# Mutating a minibinder against a Paenibacillus NIPSNAP domain-containing protein

Target sequence: MEIKVFIEYKIISEKRDMFMQLLPDLKQNAAEHGGREYKIYEGTDQPNLIVEEFLLQDIERYQMIKAERLNPDSPFWSKHHEHIAGGADKLHIWAFKALE

Starting binder: SYDERRVEYAKIALNYLKALKRDGMDEPSERAARRIIKNLQKNAPKGNKEFNRLFAEILKTFPEVVAQRAAAEGSGGSSSAAASQ

Modelled complex:
């Protein structure tokens, strides 16, 4: 059953340019976990509010990517957290099952 | 606690790796699996029986990934016993 994933966080304004350098790696990580149709957005009404979205084929892949994204022992993900206002505690991840 | 989160990560990883094996691992999935197993080993909580059981199950379930890791780490151990058999 297909899963739609959303990942939301606000980046620290002073780290915006450095965060933009991570975008290819964010896409690559999603693809390595089977992510399809990856897109990343910034809020039009809320500067520095970032939303990532992509599709996964099942719940196991969703659970693993969520666990990896929150893993403080990952060199890449701990670096990503340093760009988030409030750190990993403010990295919000959720997903929906398709009803059709 | 931090150690409880490591155990939870191991539980999630086991289920994920079983799903990859079920579906047939492609090369990107195999790279992801190797990184996950490396992270589990590097950050294993000391003396944790539940973690050790989960990690042993991962190694038993994925001998092909274990064999590649042993070969890659041959500089640090008894690689001849692990690699050639």
């Amino acid at each position: 059953m297909e899963i739609k994933v959303f990942i939301e966080y606000k980046i620290i304004s002073e780290k915006r340019d450095m965060f933009m350098q991570l975008l290819p790696d964010l896409k690559q990580n999603a693809a390595e976990h089977g992510g399809r149709e990856y897109k990343i957005y910034e809020g039009t009404d809320q500067p520095n509010l970032i939303v990532e979205e992509f599709l996964l084929q099942d719940i196991e892949r969703y659970q693993m990517i969520k666990a990896e994204r929150l893993n403080p022992d990952s060199p890449f993900w701990s670096k990503h957290h340093e760009h988030i206002a409030g750190g990993a505690d403010k990295l919000h991840i959720w997903a929906f099952k398709a009803l059709e | 606690s931090y150690d409880e989160r490591r155990v939870e990560y191991a539980k999630i990883a086991l289920n994920y790796l079983k799903a990859l094996k079920r579906d047939g691992m492609d090369e990107p999935s195999e790279r992801a699996a190797r990184r996950i197993i490396k992270n589990l080993q590097k950050n294993a909580p000391k003396g944790n029986k539940e973690f050790n059981r989960l990690f042993a199950e991962i190694l038993k379930t994925f001998p092909e990934v274990v064999a590649q890791r042993a070969a890659a780490e041959g500089s640090g151990g008894s690689s001849s016993a692990a690699a050639s058999q």

All structures and binding effects here are computed predictions, not measurements.

## Tyr9Met + Asp23Glu

On binder helix 1, Tyr9 lies against target Met64, Ala67 and Glu68, hydrogen-bonding to Glu68. Binder Asp23 bonds to target Gln57 and Arg61, near the like-charged Asp58. Is this step positive, negative or null for predicted affinity?

Strongly negative, so the start remains the best design so far. The model cannot place the variant reliably. Losing the ring or lengthening the acid could be responsible.

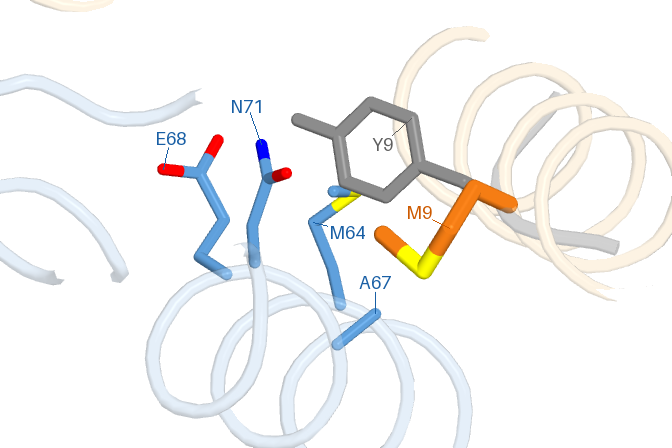
Tyr9Met overlaid on the earlier pose by target Met64, Ala67, Glu68 and Asn71, with the old side chain gray, the new orange and target residues blue. Dashes in these pictures mark polar contacts in a single prediction; a bond that most other predictions lack is treated as absent in the text.

## Ile12Ala + Tyr16Ile + Pro28His

Binder Ile12 touches target Gln63, Met64 and Ala67, and Tyr16 touches target His33, Arg61 and Met64. Pro28, on binder helix 2, grazes target Glu32. How would binding shift?

It would likely weaken sharply. No dependable pose emerges, perhaps because two smaller side chains leave Met64 poorly covered.

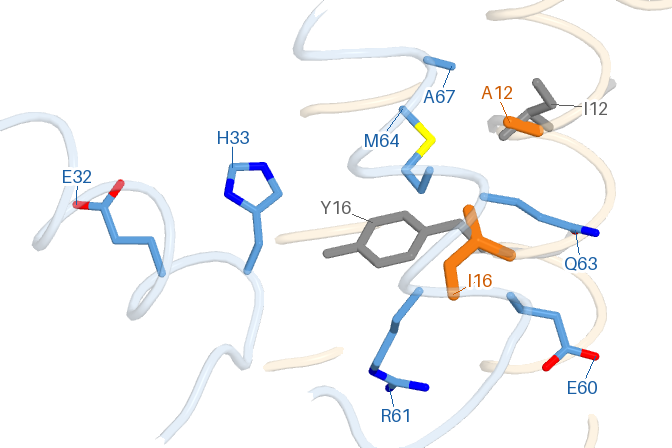
Tyr16Ile and Ile12Ala near target His33, Arg61, Gln63, Met64 and Ala67.

## Tyr9Arg + Tyr16Phe + Asn43Arg

Both binder tyrosines flank target Met64, while Asn43 on helix 2 rests against target Asp73. Which way does predicted affinity move?

Far downward. Phe16 keeps its neighbors and Arg43 gains a salt bridge to Asp73, but binder Tyr2 and Asn39 lose their bonds there. Arg9 reaches the target's Ala67 backbone and Asn71, abandoning Met64 and Glu68, a plausible cost of removing the ring.

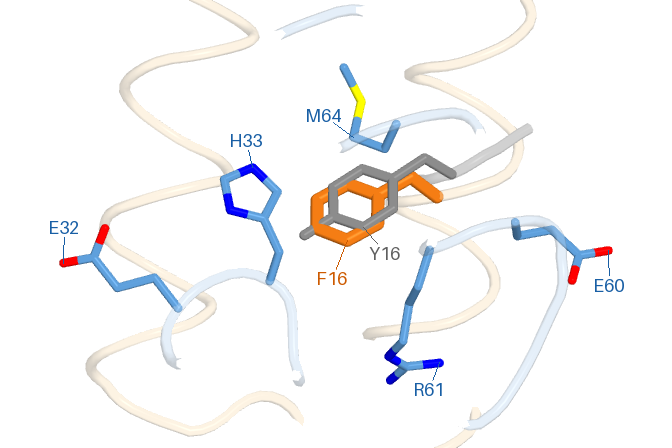
Tyr16Phe near target His33, Arg61 and Met64.

## Tyr9Gln + Tyr16Phe

These binder rings cover the target from Arg61 to Glu68, plus His33. Does this pair improve predicted binding?

No, it worsens. Phe16 again keeps its contacts, whereas Gln9 only hydrogen-bonds to target Asn71. Binder Arg5 gains a salt bridge to target Asp73 as Tyr2 and Asn39 let go of it. Lost packing at position 9 is the likelier culprit.

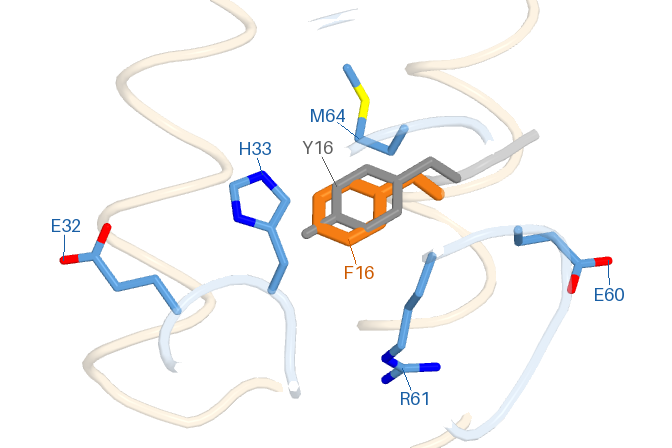
Tyr16Phe beside target His33, Arg61 and Met64.

## Ala13Leu + Tyr16Phe + Ala56Pro

Binder Ala13 skims target Met64, Tyr16 meets His33, Arg61 and Met64, and Ala56 on helix 3 has no lasting target contact. Is predicted binding stronger or weaker?

Stronger, and this becomes the best design so far. Leu13 presses against Met64, Phe16 retains Arg61 and Met64, and Pro56 stays off the interface. Binder Tyr9 adds target Asn71 but loses its Glu68 hydrogen bond. A more nonpolar surface around Met64 may help, though no mutation is isolated.

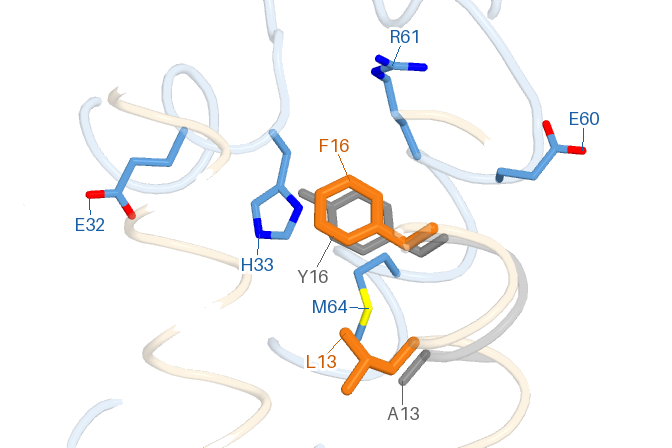
Tyr16Phe and Ala13Leu near target His33, Arg61 and Met64.

## Arg6Leu + Leu20Asp

On binder helix 1, Arg6 forms a salt bridge with target Asp73, and Leu20 brushes target Arg61. Is the predicted effect positive, negative or null?

Very negative, with no trustworthy pose, so both are dropped. Leucine cannot pair with Asp73, and a charge at position 20 may disturb the binder's own packing.

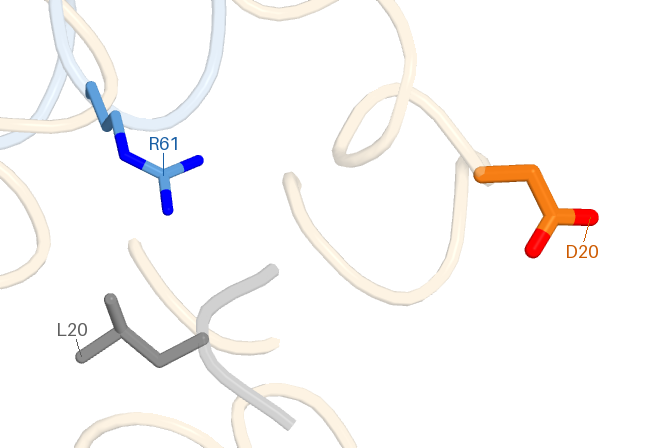
Leu20Asp overlaid on the earlier pose beside target Arg61.

## Arg5Glu + Leu13Phe + Asn15Ser

Binder Arg5 touches target Pro72, Leu13 touches Met64, and Asn15 just reaches Glu60. How would binding respond?

It would probably weaken greatly. The binder shifts, Glu5 and Ser15 lose touch with the target, and binder Arg31 loses its salt bridge to target Glu32. Phe13 still meets Met64, but its bulk may force the move.

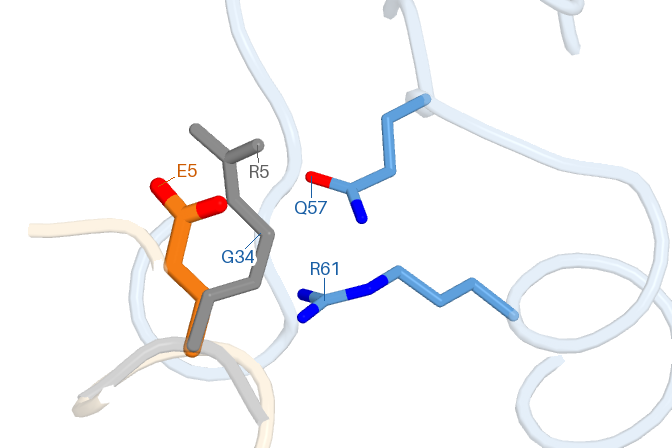
Arg5Glu, with the old binder overlaid on the new pose and target Gly34, Gln57 and Arg61 drawn.

## Tyr9Arg + Leu13Arg + Arg22Met

Binder Tyr9 and Leu13 share target Met64. Binder Arg22 pairs with target Asp58, close to the like-charged Arg61. Where does predicted affinity go?

Steeply down, and the model finds no convincing pose. Two charges beside the nonpolar Met64 probably fit badly, and methionine cannot form the Asp58 salt bridge.

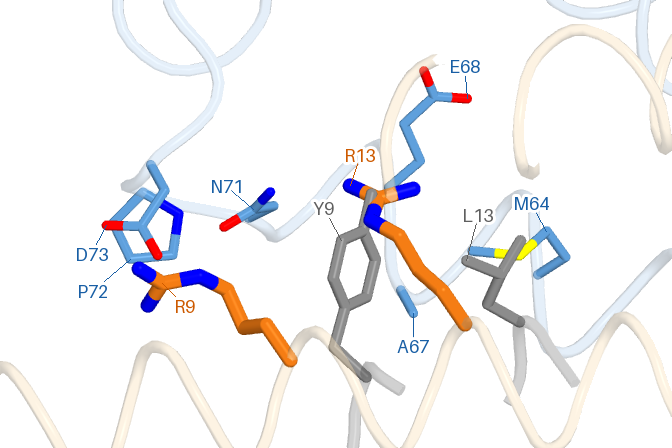
Tyr9Arg and Leu13Arg overlaid on the earlier pose near target Met64, Ala67, Glu68 and Asn71.

## Leu13Ala + Ala70Arg

Binder Leu13 sits against target Met64, while Ala70 on helix 3 makes no regular target contact. Is the variant expected to bind better?

Yes, and it is now the best design so far. Ala13 only skims Met64, Arg70 stays off the interface, and binder Arg6 gains a hydrogen bond to target Asn71. Leucine thus seems dispensable, but the contacts do not clearly explain the gain.

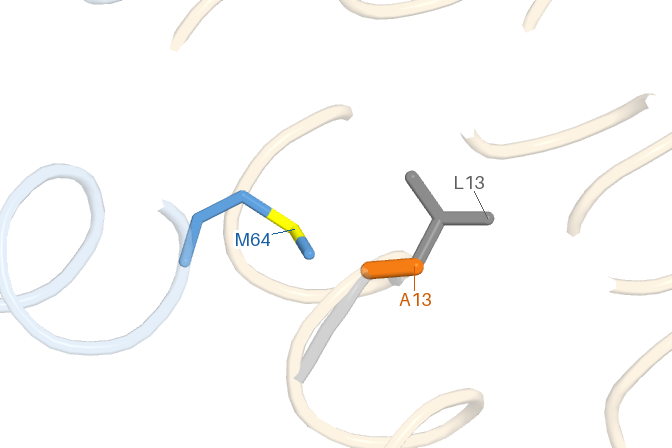
Leu13Ala beside target Met64.

## Asn39Gln + Asn52Asp + Arg70Ala

On binder helix 2, Asn39 hydrogen-bonds to target Asn71 and the Asp73 backbone. Asn52 and Arg70 on helix 3 lack steady target contacts. Stronger or weaker, as modelled?

Weaker, so none is kept. Gln39 merely grazes the target loop, and binder Arg6 loses its Asn71 bond. Glutamine may be too long for those hydrogen bonds, although removing Arg70 could also matter.

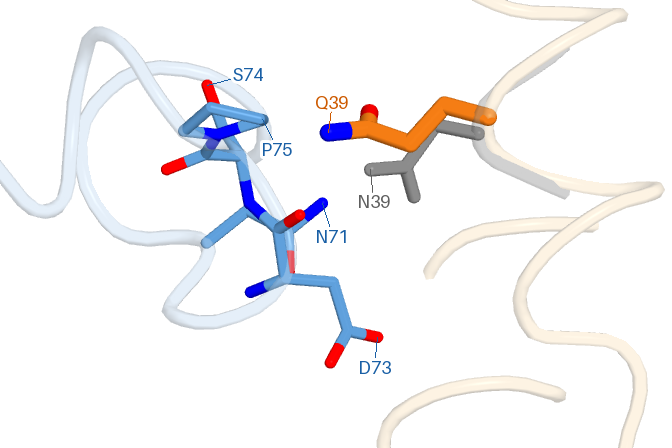
Asn39Gln near target Asn71, Asp73, Ser74 and Pro75.

## Pro28Asn + Arg35Gln

Binder Pro28 touches target Glu32, and Arg35 forms salt bridges with target Glu32 and Glu68. Does this step rate as positive, negative or null?

Heavily negative for predicted affinity. Asn28 still meets Glu32, but Gln35 holds nothing. Losing a positive charge between two acids probably outweighs binder Tyr2's renewed bond to target Asp73.

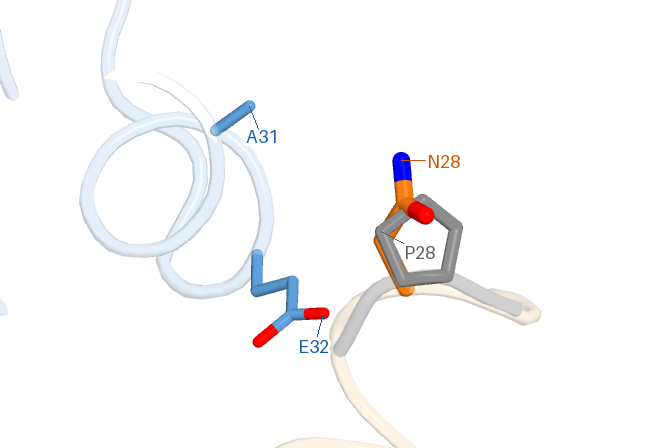
Pro28Asn near target Ala31 and Glu32.

## Leu20Arg + Ile36Phe + Asn43Ile

Binder Leu20 brushes target Arg61, Ile36 nestles against Met64 and Glu68, and Asn43 meets Asp73. What would happen to binding?

It would likely fall a long way, and no reliable pose appears. Arg20 might repel Arg61, Phe36 might crowd Met64, and Ile43 offers Asp73 no polar partner.

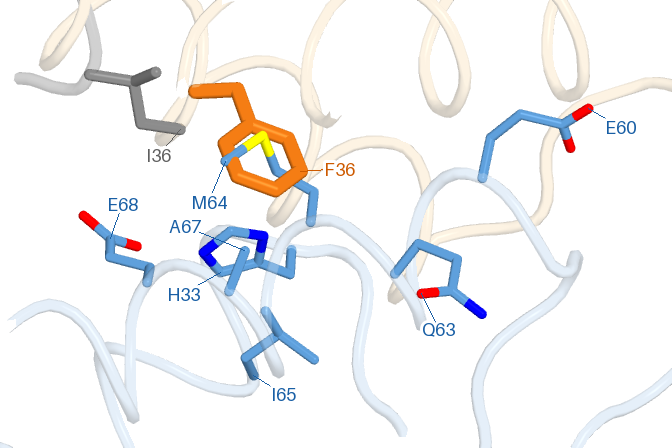
Ile36Phe overlaid on the earlier pose near target Met64, Ala67 and Glu68.

## Phe16Leu + Ala19Met + Leu20Ile

Binder Phe16 covers target Arg61 and Met64, Ala19 faces Glu60, and Leu20 lightly contacts Arg61. Which direction does predicted affinity take?

Sharply downward, with the binder's placement uncertain. As with isoleucine earlier, leucine at 16 may be a poor substitute for a flat ring, and Met19 may lack room.

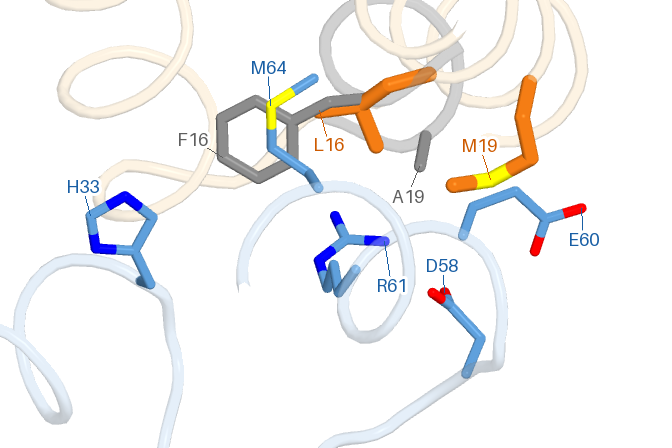
Phe16Leu and Ala19Met near target Glu60, Arg61 and Met64.

## Ala32Val + Arg35Lys + Ile36Leu

On binder helix 2, Ala32 touches target Glu32, Arg35 bridges Glu32 and Glu68, and Ile36 meets Met64 and Glu68. Do these conservative mutations improve predicted binding?

No, it declines. Val32 adds target His33, but Lys35 forms neither salt bridge and Leu36 loses Glu68. Charge alone seems insufficient at 35, where arginine's longer, broader tip can span both acids.

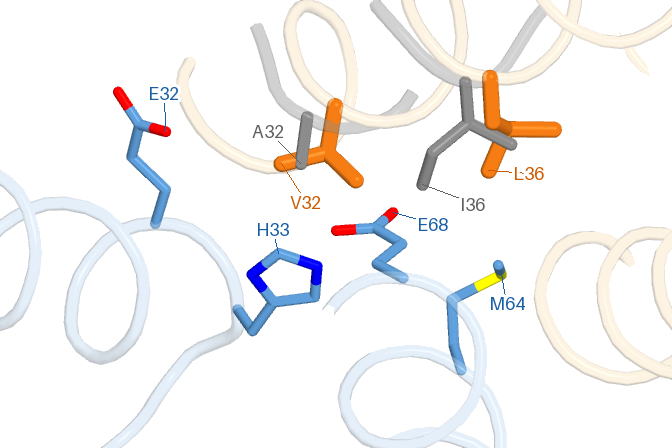
Ala32Val and Ile36Leu near target Glu32, His33, Met64 and Glu68.

## Tyr2Met + Arg6Pro + Ile12Val

Binder Tyr2 grazes target Asp73, Arg6 bonds to Asn71 and Asp73, and Ile12 touches Gln63, Met64 and Ala67. Is computed binding stronger or weaker?

Weaker. Met2 and Pro6 make no lasting contact, Val12 misses Ala67, and binder Asn39 loses both hydrogen bonds. The grip on the target loop appears to loosen, and proline may also distort helix 1.

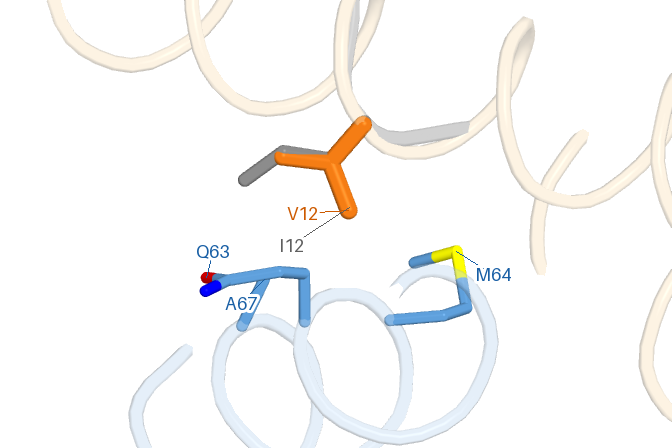
Ile12Val near target Gln63, Met64 and Ala67.

## Pro28His + Arg31Lys + Ile36Trp

Binder Pro28 touches target Glu32, Arg31 forms a salt bridge with it, and Ile36 lies against Met64 and Glu68. Positive, negative or null?

The prediction is strongly negative. His28 keeps Glu32 and Trp36 adds target Ala67, but Lys31 disengages. The missing salt bridge or the bulky tryptophan could be to blame.

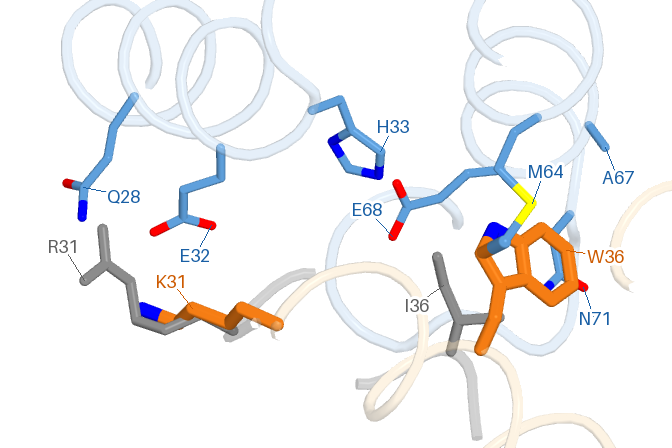
Ile36Trp and Arg31Lys near target Glu32, Met64, Ala67 and Glu68.

## Tyr9Phe + Ile12Met + Leu20Val

Binder Tyr9 spans target Met64, Ala67, Glu68 and Asn71, Ile12 spans Gln63, Met64 and Ala67, and Leu20 skims Arg61. How would binding change?

It would probably weaken. All three replacements keep the same target neighbors, so the contacts leave the loss unexplained.

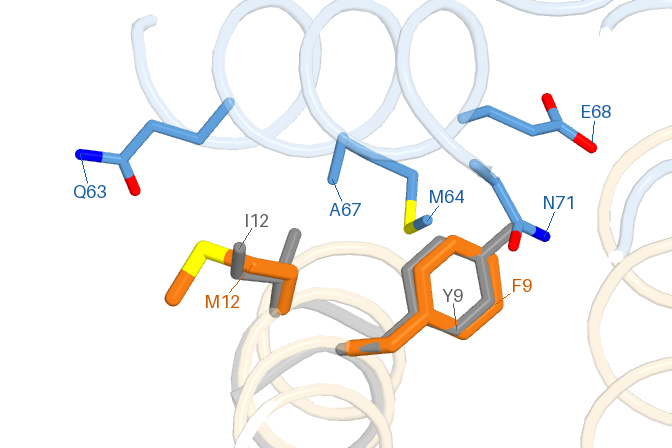
Tyr9Phe and Ile12Met near target Gln63, Met64, Ala67, Glu68 and Asn71.

## What the target wants from a binder

The best design overall comes from the Leu13Ala + Ala70Arg step and differs from the start by Tyr16Phe + Ala56Pro + Ala70Arg. It is predicted to bind far better, with a confidently modelled interface.

Final binder: SYDERRVEYAKIALNFLKALKRDGMDEPSERAARRIIKNLQKNAPKGNKEFNRLFPEILKTFPEVVAQRRAAEGSGGSSSAAASQ

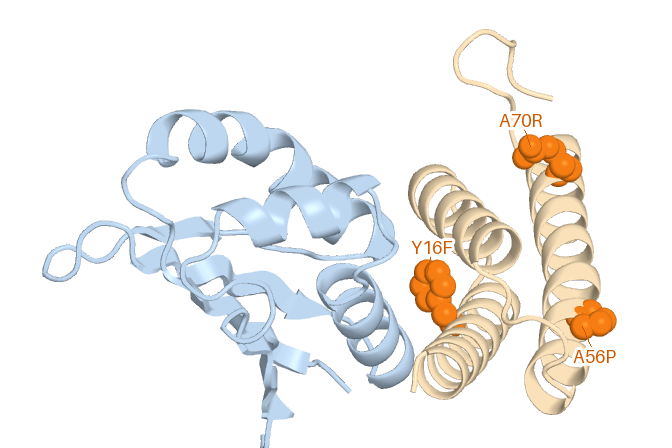
The final complex, with the target pale blue, the binder pale orange and side chains that differ from the start as orange spheres.

The predictions favor a nonpolar cluster around target Met64: binder Tyr9, Phe16, Ile12 and Ile36, with small alanines at 13 and 19. Polar contacts surround it. Binder Arg31 and Arg35 pair with target Glu32, and Arg35 also with Glu68. Binder Arg6 and Asn39 hold the target's Asn71 and Asp73, while binder Arg22 and Asp23 engage target Asp58, Gln57 and Arg61.

They disfavor removing the rings at binder positions 9 and 16, adding large rings at 13 or 36, placing a charge at 20, lengthening Asn39, and replacing the interface arginines, even with lysine. Because every step combines mutations, these preferences for single positions remain inferences.